Target, the flagellar protein FliT from Methylophaga thiooxydans: MSDTDIINQTIQLTLQSIAFAEQAEWEQLQQNEAKRQAMITSLNNLDFDDSDASSMRHQITQLIDLNETLSALCVAERDKMAVEIKHINKGKKATSAYMK

Starting binder, a nanobody (VHH): QVQLQESGGGLVQAGGSLRLSCAASGRTFSYYSMGWFRQAPGKEREFVATISRSGDSTYYTDSVKGRFTISRDNAKNTVYLQMNSLKPDDTAVYYCAATLLSYPTNTLEGEYAYWGQGTQVTVSS

The site lay on a helical surface of FliT, running from Glu33 to Arg78 and taking in the loop from Leu46 to Asp49. Residues are numbered sequentially along each chain, with no antibody numbering scheme. All structures and outcomes here are model predictions, and none has been checked by experiment.

In the starting complex, the nanobody's CDR1 met the target loop: Arg27 and Thr28 hydrogen-bonded to FliT's Asp49, and Tyr31 lay against its Phe48, Arg57, Ile60 and Ile64. Arg53 in CDR2 formed salt bridges with the target's Asp65 and Glu68. CDR3 stretched along the helices, from FliT's Asn44 past Ile40 and Asn67 to Cys74. Each variant was built on the incumbent, the best design up to that point, and compared with it.

Changing Tyr32 to Asn in CDR1 was predicted to destabilize the complex severely. The tyrosine had only grazed FliT's Asn44, yet without it the nanobody could not be placed reliably on the target. So faint a contact does not explain the loss. The ring may instead have supported the binder's own loops, a job that a small polar amide would do poorly. The change was dropped.

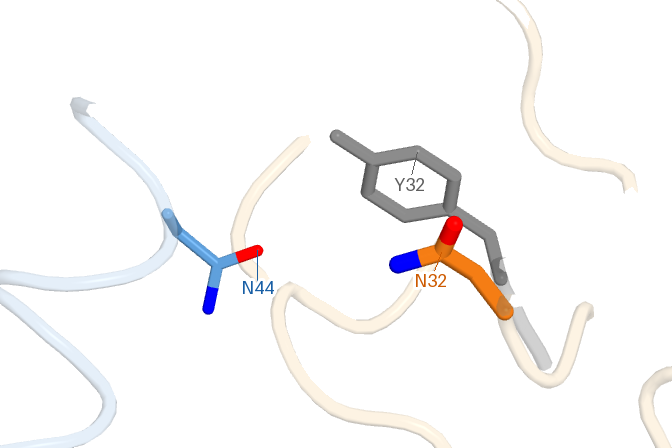
Tyr32 to Asn, laid onto the incumbent's pose near FliT's Asn44, with the old side chain in gray, the new one in orange and the target in blue. Throughout, dashed lines are the polar contacts of just the one model drawn; the text counts only contacts that most of the models share.

With Tyr103 changed to Thr in CDR3, the variant ranked about level with the incumbent. Tyrosine had rested on the target's Glu33 and Cys74, whereas the shorter threonine found no lasting partner. The pose shifted, and the binder's Tyr31 came off FliT's Phe48. The ring's contacts at position 103 were apparently dispensable, but removing them brought no gain, so the starting design stayed.

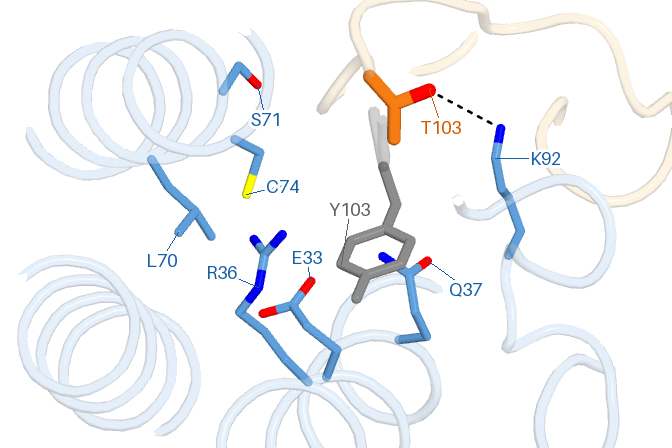
Tyr103 to Thr, with target residues including Glu33, Leu70, Ser71 and Cys74.

Glu111 to Gln, also in CDR3, left the modelled interaction essentially unchanged. The glutamate had no consistent contact with FliT, and its neutral counterpart merely brushed the target's Gln37 and Asn44. The nanobody moved: its Tyr59 reached FliT's Val75, and its backbone at Leu100 and Tyr103 bonded to the target's Asn67 and Ser71, respectively. Meanwhile the binder's Leu101 left FliT's Leu63, Ile64 and Asn67. These gains and losses seem to have cancelled, and the change was not kept.

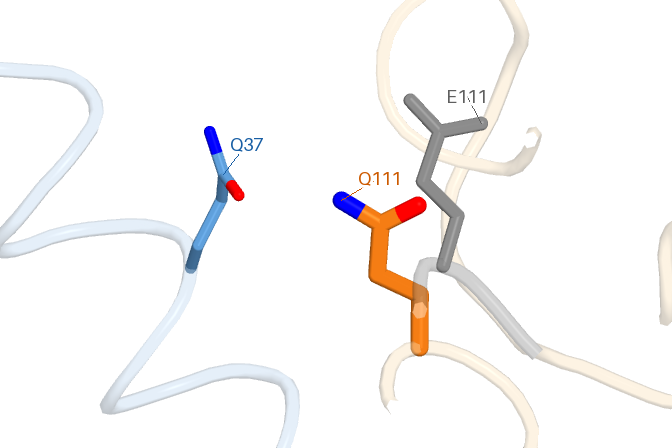
Glu111 to Gln, beside the target's Gln37.

The modelled interface deteriorated when Leu101 in CDR3 was changed to Met. Leucine had sat among FliT's Ile40, Leu63, Ile64 and Asn67, a largely hydrophobic patch, but the methionine variant had no well-defined placement. Methionine is also nonpolar, so shape was the likelier problem, with a longer, more flexible chain fitting this spot less well. Leucine was retained.

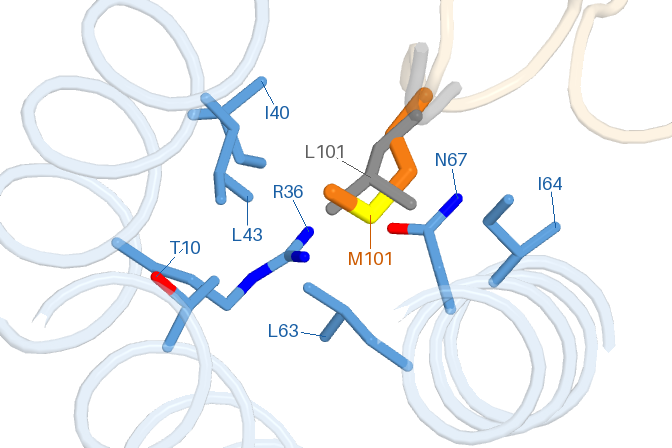
Leu101 to Met, among target residues including Ile40, Leu63, Ile64 and Asn67.

Next door, Leu100 to Ala gave a variant predicted to bind far more weakly. The leucine had nestled against the target's Leu43, Asn44 and Phe48, while its backbone hydrogen-bonded to Asn44. With alanine, no dependable binding arrangement emerged. A lone methyl group probably could not cover the nonpolar surface of FliT's Leu43 and Phe48, and the incumbent stood.

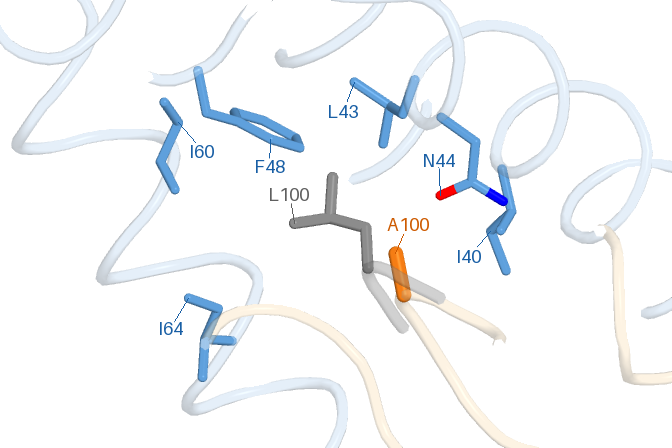
Leu100 to Ala, facing target residues including Leu43, Asn44 and Phe48.

Tyr32 to Trp made no appreciable difference to the predicted stability of the complex. Like tyrosine, tryptophan only skimmed FliT's Asn44. Set beside the asparagine result, this suggested that position 32 needed a large aromatic side chain, perhaps for packing within the nanobody, though the exact ring mattered little. Tyrosine stayed.

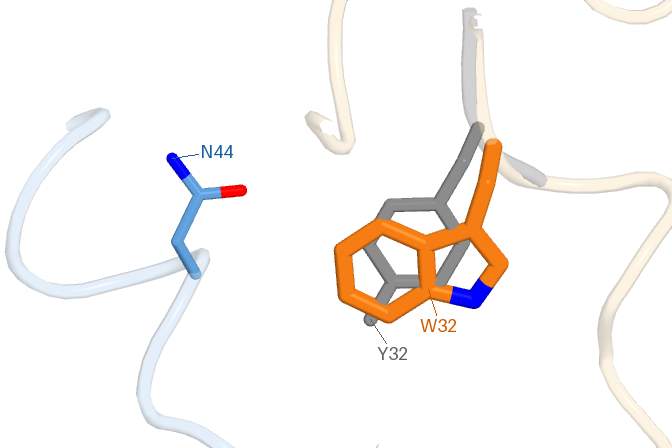
Tyr32 to Trp, near the target's Asn44.

When Tyr103 was changed to Leu, the modelled interaction got stronger. The side chain exchanged the target's Glu33 and Cys74 for Leu70 and Ser71, and the binder's Tyr59 in CDR2 came to rest on FliT's Arg78. Leucine plausibly offered enough nonpolar reach to meet the target's Leu70, which threonine had not done, while fitting along that helix better than the ring. This variant became the incumbent.

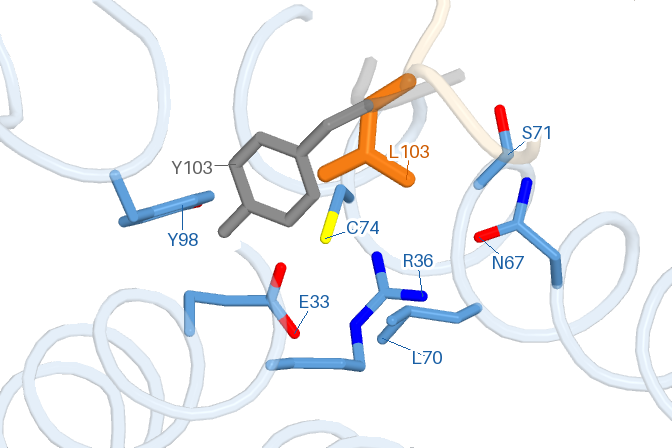
Tyr103 to Leu, with target residues including Glu33, Leu70, Ser71 and Cys74.

Changing Tyr31 to Ile in CDR1 sent the design far down the ranking. The tyrosine had spanned FliT's Phe48, Arg57, Ile60 and Ile64, and the isoleucine variant could not be positioned with any certainty. A broad, flat ring can lie against aromatic, aliphatic and arginine side chains at once. Compact, branched isoleucine presumably could not bridge them, despite being hydrophobic. The change was discarded.

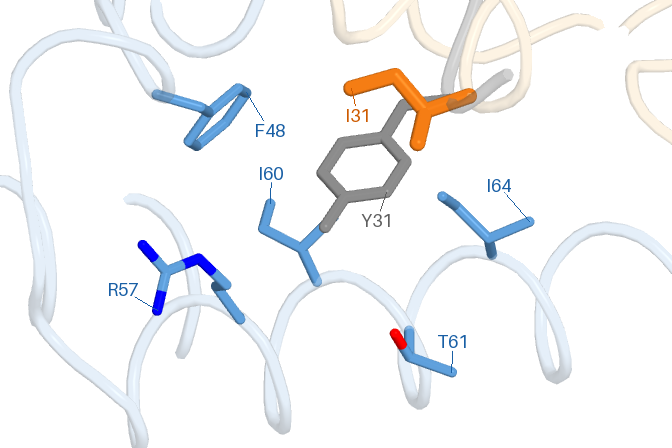
Tyr31 to Ile, against the target's Phe48, Arg57, Ile60, Thr61 and Ile64.

Leu100 to Pro was predicted to destabilize the complex greatly. In place of leucine's packing on FliT's Leu43, Asn44 and Phe48 and its backbone bond to Asn44, there was no trustworthy model of the bound state. Proline has less reach, lacks a backbone NH and restricts loop shape, and any of these could have contributed. Alanine's similar result suggested that lost side-chain packing was part of the cause. The incumbent was unchanged.

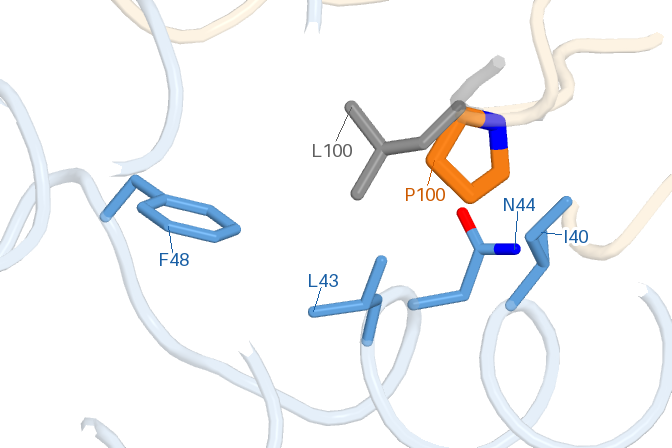
Leu100 to Pro, overlaid on the incumbent's pose beside the target's Ile40, Leu43, Asn44 and Phe48.

A variant with Ser102 changed to Leu in CDR3 was predicted to bind more tightly. Both residues hydrogen-bonded to FliT's Asn67 through the backbone, and the leucine side chain added no steady contact. Elsewhere, the binder's Tyr114 stopped packing on the target's Asn44. The contacts did not account for the gain, although an effect on the loop's preferred shape was possible. Leu102 was carried forward alongside Leu103.

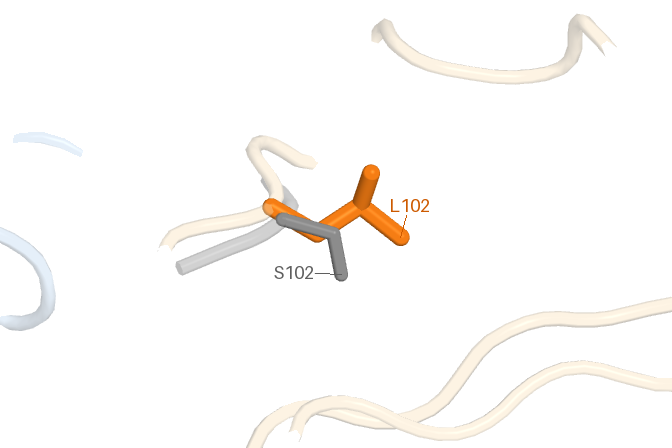
Ser102 to Leu, with no target residue near enough to be drawn.

Arg53 to Tyr in CDR2 ranked lower. In this incumbent the arginine lay on FliT's Ile64 and Glu68. Tyrosine preserved that packing and added a hydrogen bond to the target's Asp65, but it removed a positive charge beside acidic residues. The electrostatic attraction may have been worth more than the new bond, even though the incumbent showed no steady salt bridge there. Arginine was kept.

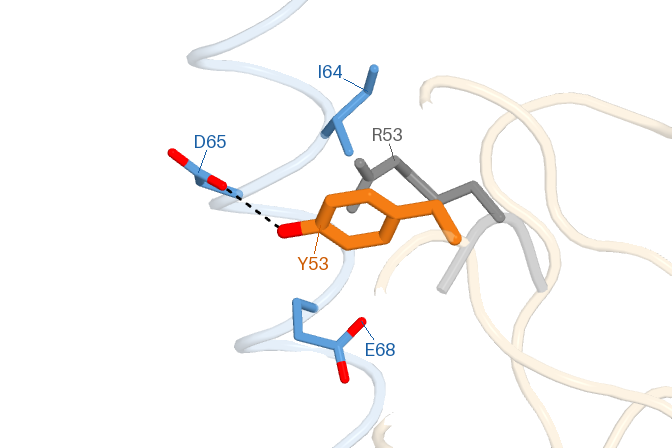
Arg53 to Tyr, next to the target's Ile64, Asp65 and Glu68.

With Thr99 changed to Glu in CDR3, the modelled interface deteriorated sharply. Glutamate hydrogen-bonded to FliT's Asn44 as threonine had, but the neighboring Leu100 lost its backbone bond to that residue. The binder's Arg53 gained a salt bridge to the target's Glu68 and its Tyr114 packed on Asn44 again, without making up the deficit. A longer, charged side chain probably disturbed the close fit around FliT's Asn44 and may have been costly to shield from water. The variant was set aside.

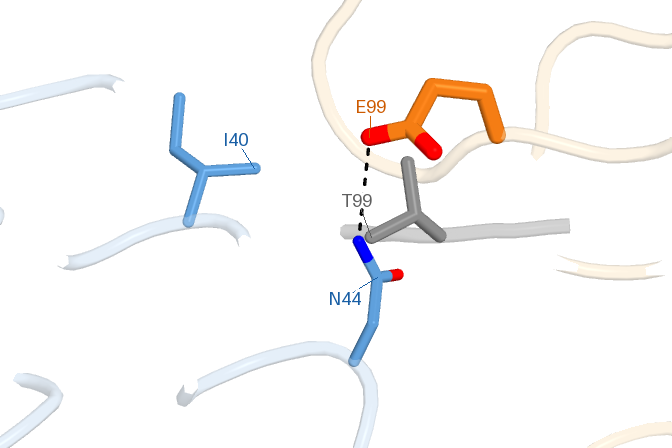
Thr99 to Glu, near the target's Ile40 and Asn44.

One variant combined Thr28 to His, Arg53 to Tyr and Leu100 to Val, and its modelled interaction was much weaker. Threonine had bonded to FliT's Asp49 through both side chain and backbone. Histidine gave up those bonds, still touching the target's Phe48 while bonding to its backbone and leaning on Arg57. The binder's Arg27 also lost its backbone bond to Asp49, though it moved clear of the like-charged Arg57. Tyr53 and Val100 kept the partners of the residues they replaced.

The loosened hold on FliT's Asp49 was a plausible cause, but Tyr53 had already been unfavorable alone and valine offered less bulk than leucine. The loss could not be assigned to any one change, and none was adopted.

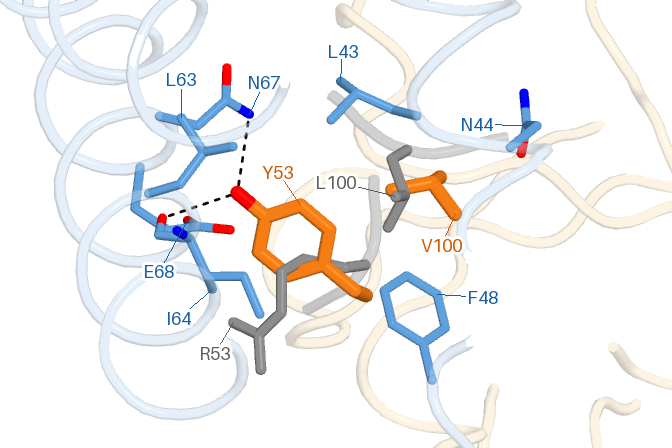
Leu100 to Val and Arg53 to Tyr, with target residues including Leu43, Asn44, Phe48, Ile64 and Glu68.

Thr105 to Tyr in CDR3 was predicted to stabilize the complex. Threonine had made no lasting contact, whereas the ring reached FliT's Val75 and Arg78. The binder's Arg53 also formed a salt bridge with the target's Glu68, and its Glu111 and Tyr114 packed on Gln37 and Asn44, respectively, although Leu103 left FliT's Ser71. An aromatic face suits both valine and the long arginine side chain, so the gain likely came from extending the interface along this helix. This became the new incumbent.

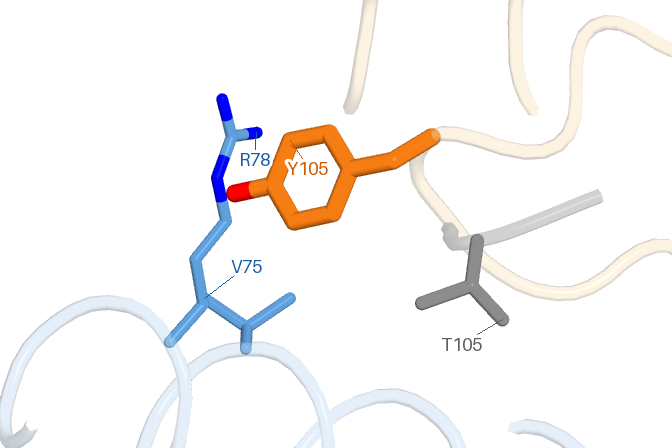
Thr105 to Tyr, beside the target's Val75 and Arg78.

Gly26 to Asn in CDR1, Ser54 to Asn in CDR2 and Leu101 to Ala in CDR3 were made together, and the modelled interface improved. Asn26 only brushed FliT's Asp49, as glycine had, and Asn54 made a faint new contact with its Glu68. The larger rearrangement was in CDR3. Ala101 gave up leucine's packing on the target's Ile40, Leu63, Ile64 and Asn67 and bonded to Asn67 through its backbone. The binder's Leu102 moved onto FliT's Ile40 and Leu63 and gained a backbone bond to Arg36. The nanobody's Leu103, Pro104 and Glu111 lost contact with the target's Leu70, Val75 and Gln37, respectively.

A small residue at 101 may have let Leu102 take over the hydrophobic patch, an option unavailable to the earlier methionine variant, which still had Ser102. No change was tried alone, so the credit belonged to the set, and all three were carried forward.

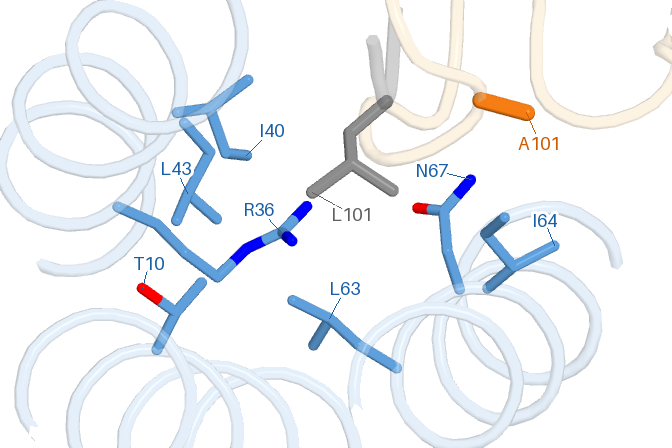
Leu101 to Ala, with target residues including Arg36, Ile40, Leu63, Ile64 and Asn67.

After Tyr32 was changed to Asp, the nanobody was predicted to bind much more weakly. The ring had made only glancing contact with FliT's Asn44 and Phe48, but the aspartate variant had no convincing bound position. With asparagine similarly damaging and tryptophan tolerated, loss of aromatic bulk was a better explanation than the added charge alone. The incumbent was retained.

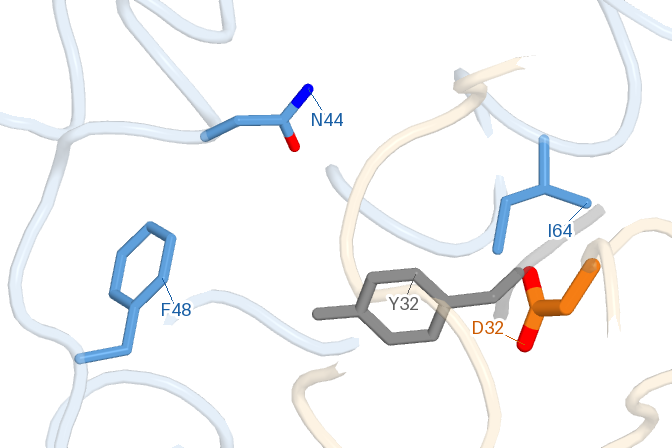
Tyr32 to Asp, near the target's Asn44, Phe48 and Ile64.

The best design overall carried Asn26, Asn54, Ala101, Leu102, Leu103 and Tyr105. It ranked far higher than the starting nanobody, and its interface was predicted with confidence.

Final sequence: QVQLQESGGGLVQAGGSLRLSCAASNRTFSYYSMGWFRQAPGKEREFVATISRNGDSTYYTDSVKGRFTISRDNAKNTVYLQMNSLKPDDTAVYYCAATLALLPYNTLEGEYAYWGQGTQVTVSS

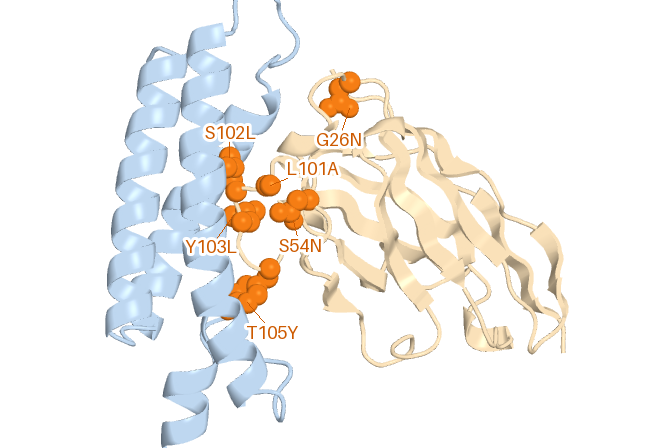
The whole final complex, with FliT in pale blue, the nanobody in pale orange and the side chains that differ from the start as orange spheres.

Taken together, the predictions favored a binder that covered FliT's nonpolar surface with well-fitted side chains and held its polar residues with hydrogen bonds, many from the backbone. Around the target's Phe48, they favored a broad ring at binder position 31 and a leucine at 100. Small, neutral Thr99 and the Leu100 backbone held FliT's Asn44, while Arg27 and Thr28 held its Asp49. Position 32 called for an aromatic residue despite making little contact, and position 53 for a positive charge facing the target's Glu68.

Further along CDR3, the preferred arrangement paired a small Ala101 with Leu102, which covered FliT's Ile40, Leu63 and Ile64. The binder's backbone at 101 and 103 bonded to the target's Asn67, and Leu103 ended up against its Gln37 and Ile40. The nanobody's Pro104 lay on FliT's Ser71 and Cys74, and an aromatic residue at 105 extended the interface over Cys74 and Arg78.

The predictions argued against small polar residues at binder position 32, isoleucine in place of the ring at 31, tyrosine in place of the charge at 53, glutamate at 99, alanine or proline at 100, and methionine at 101.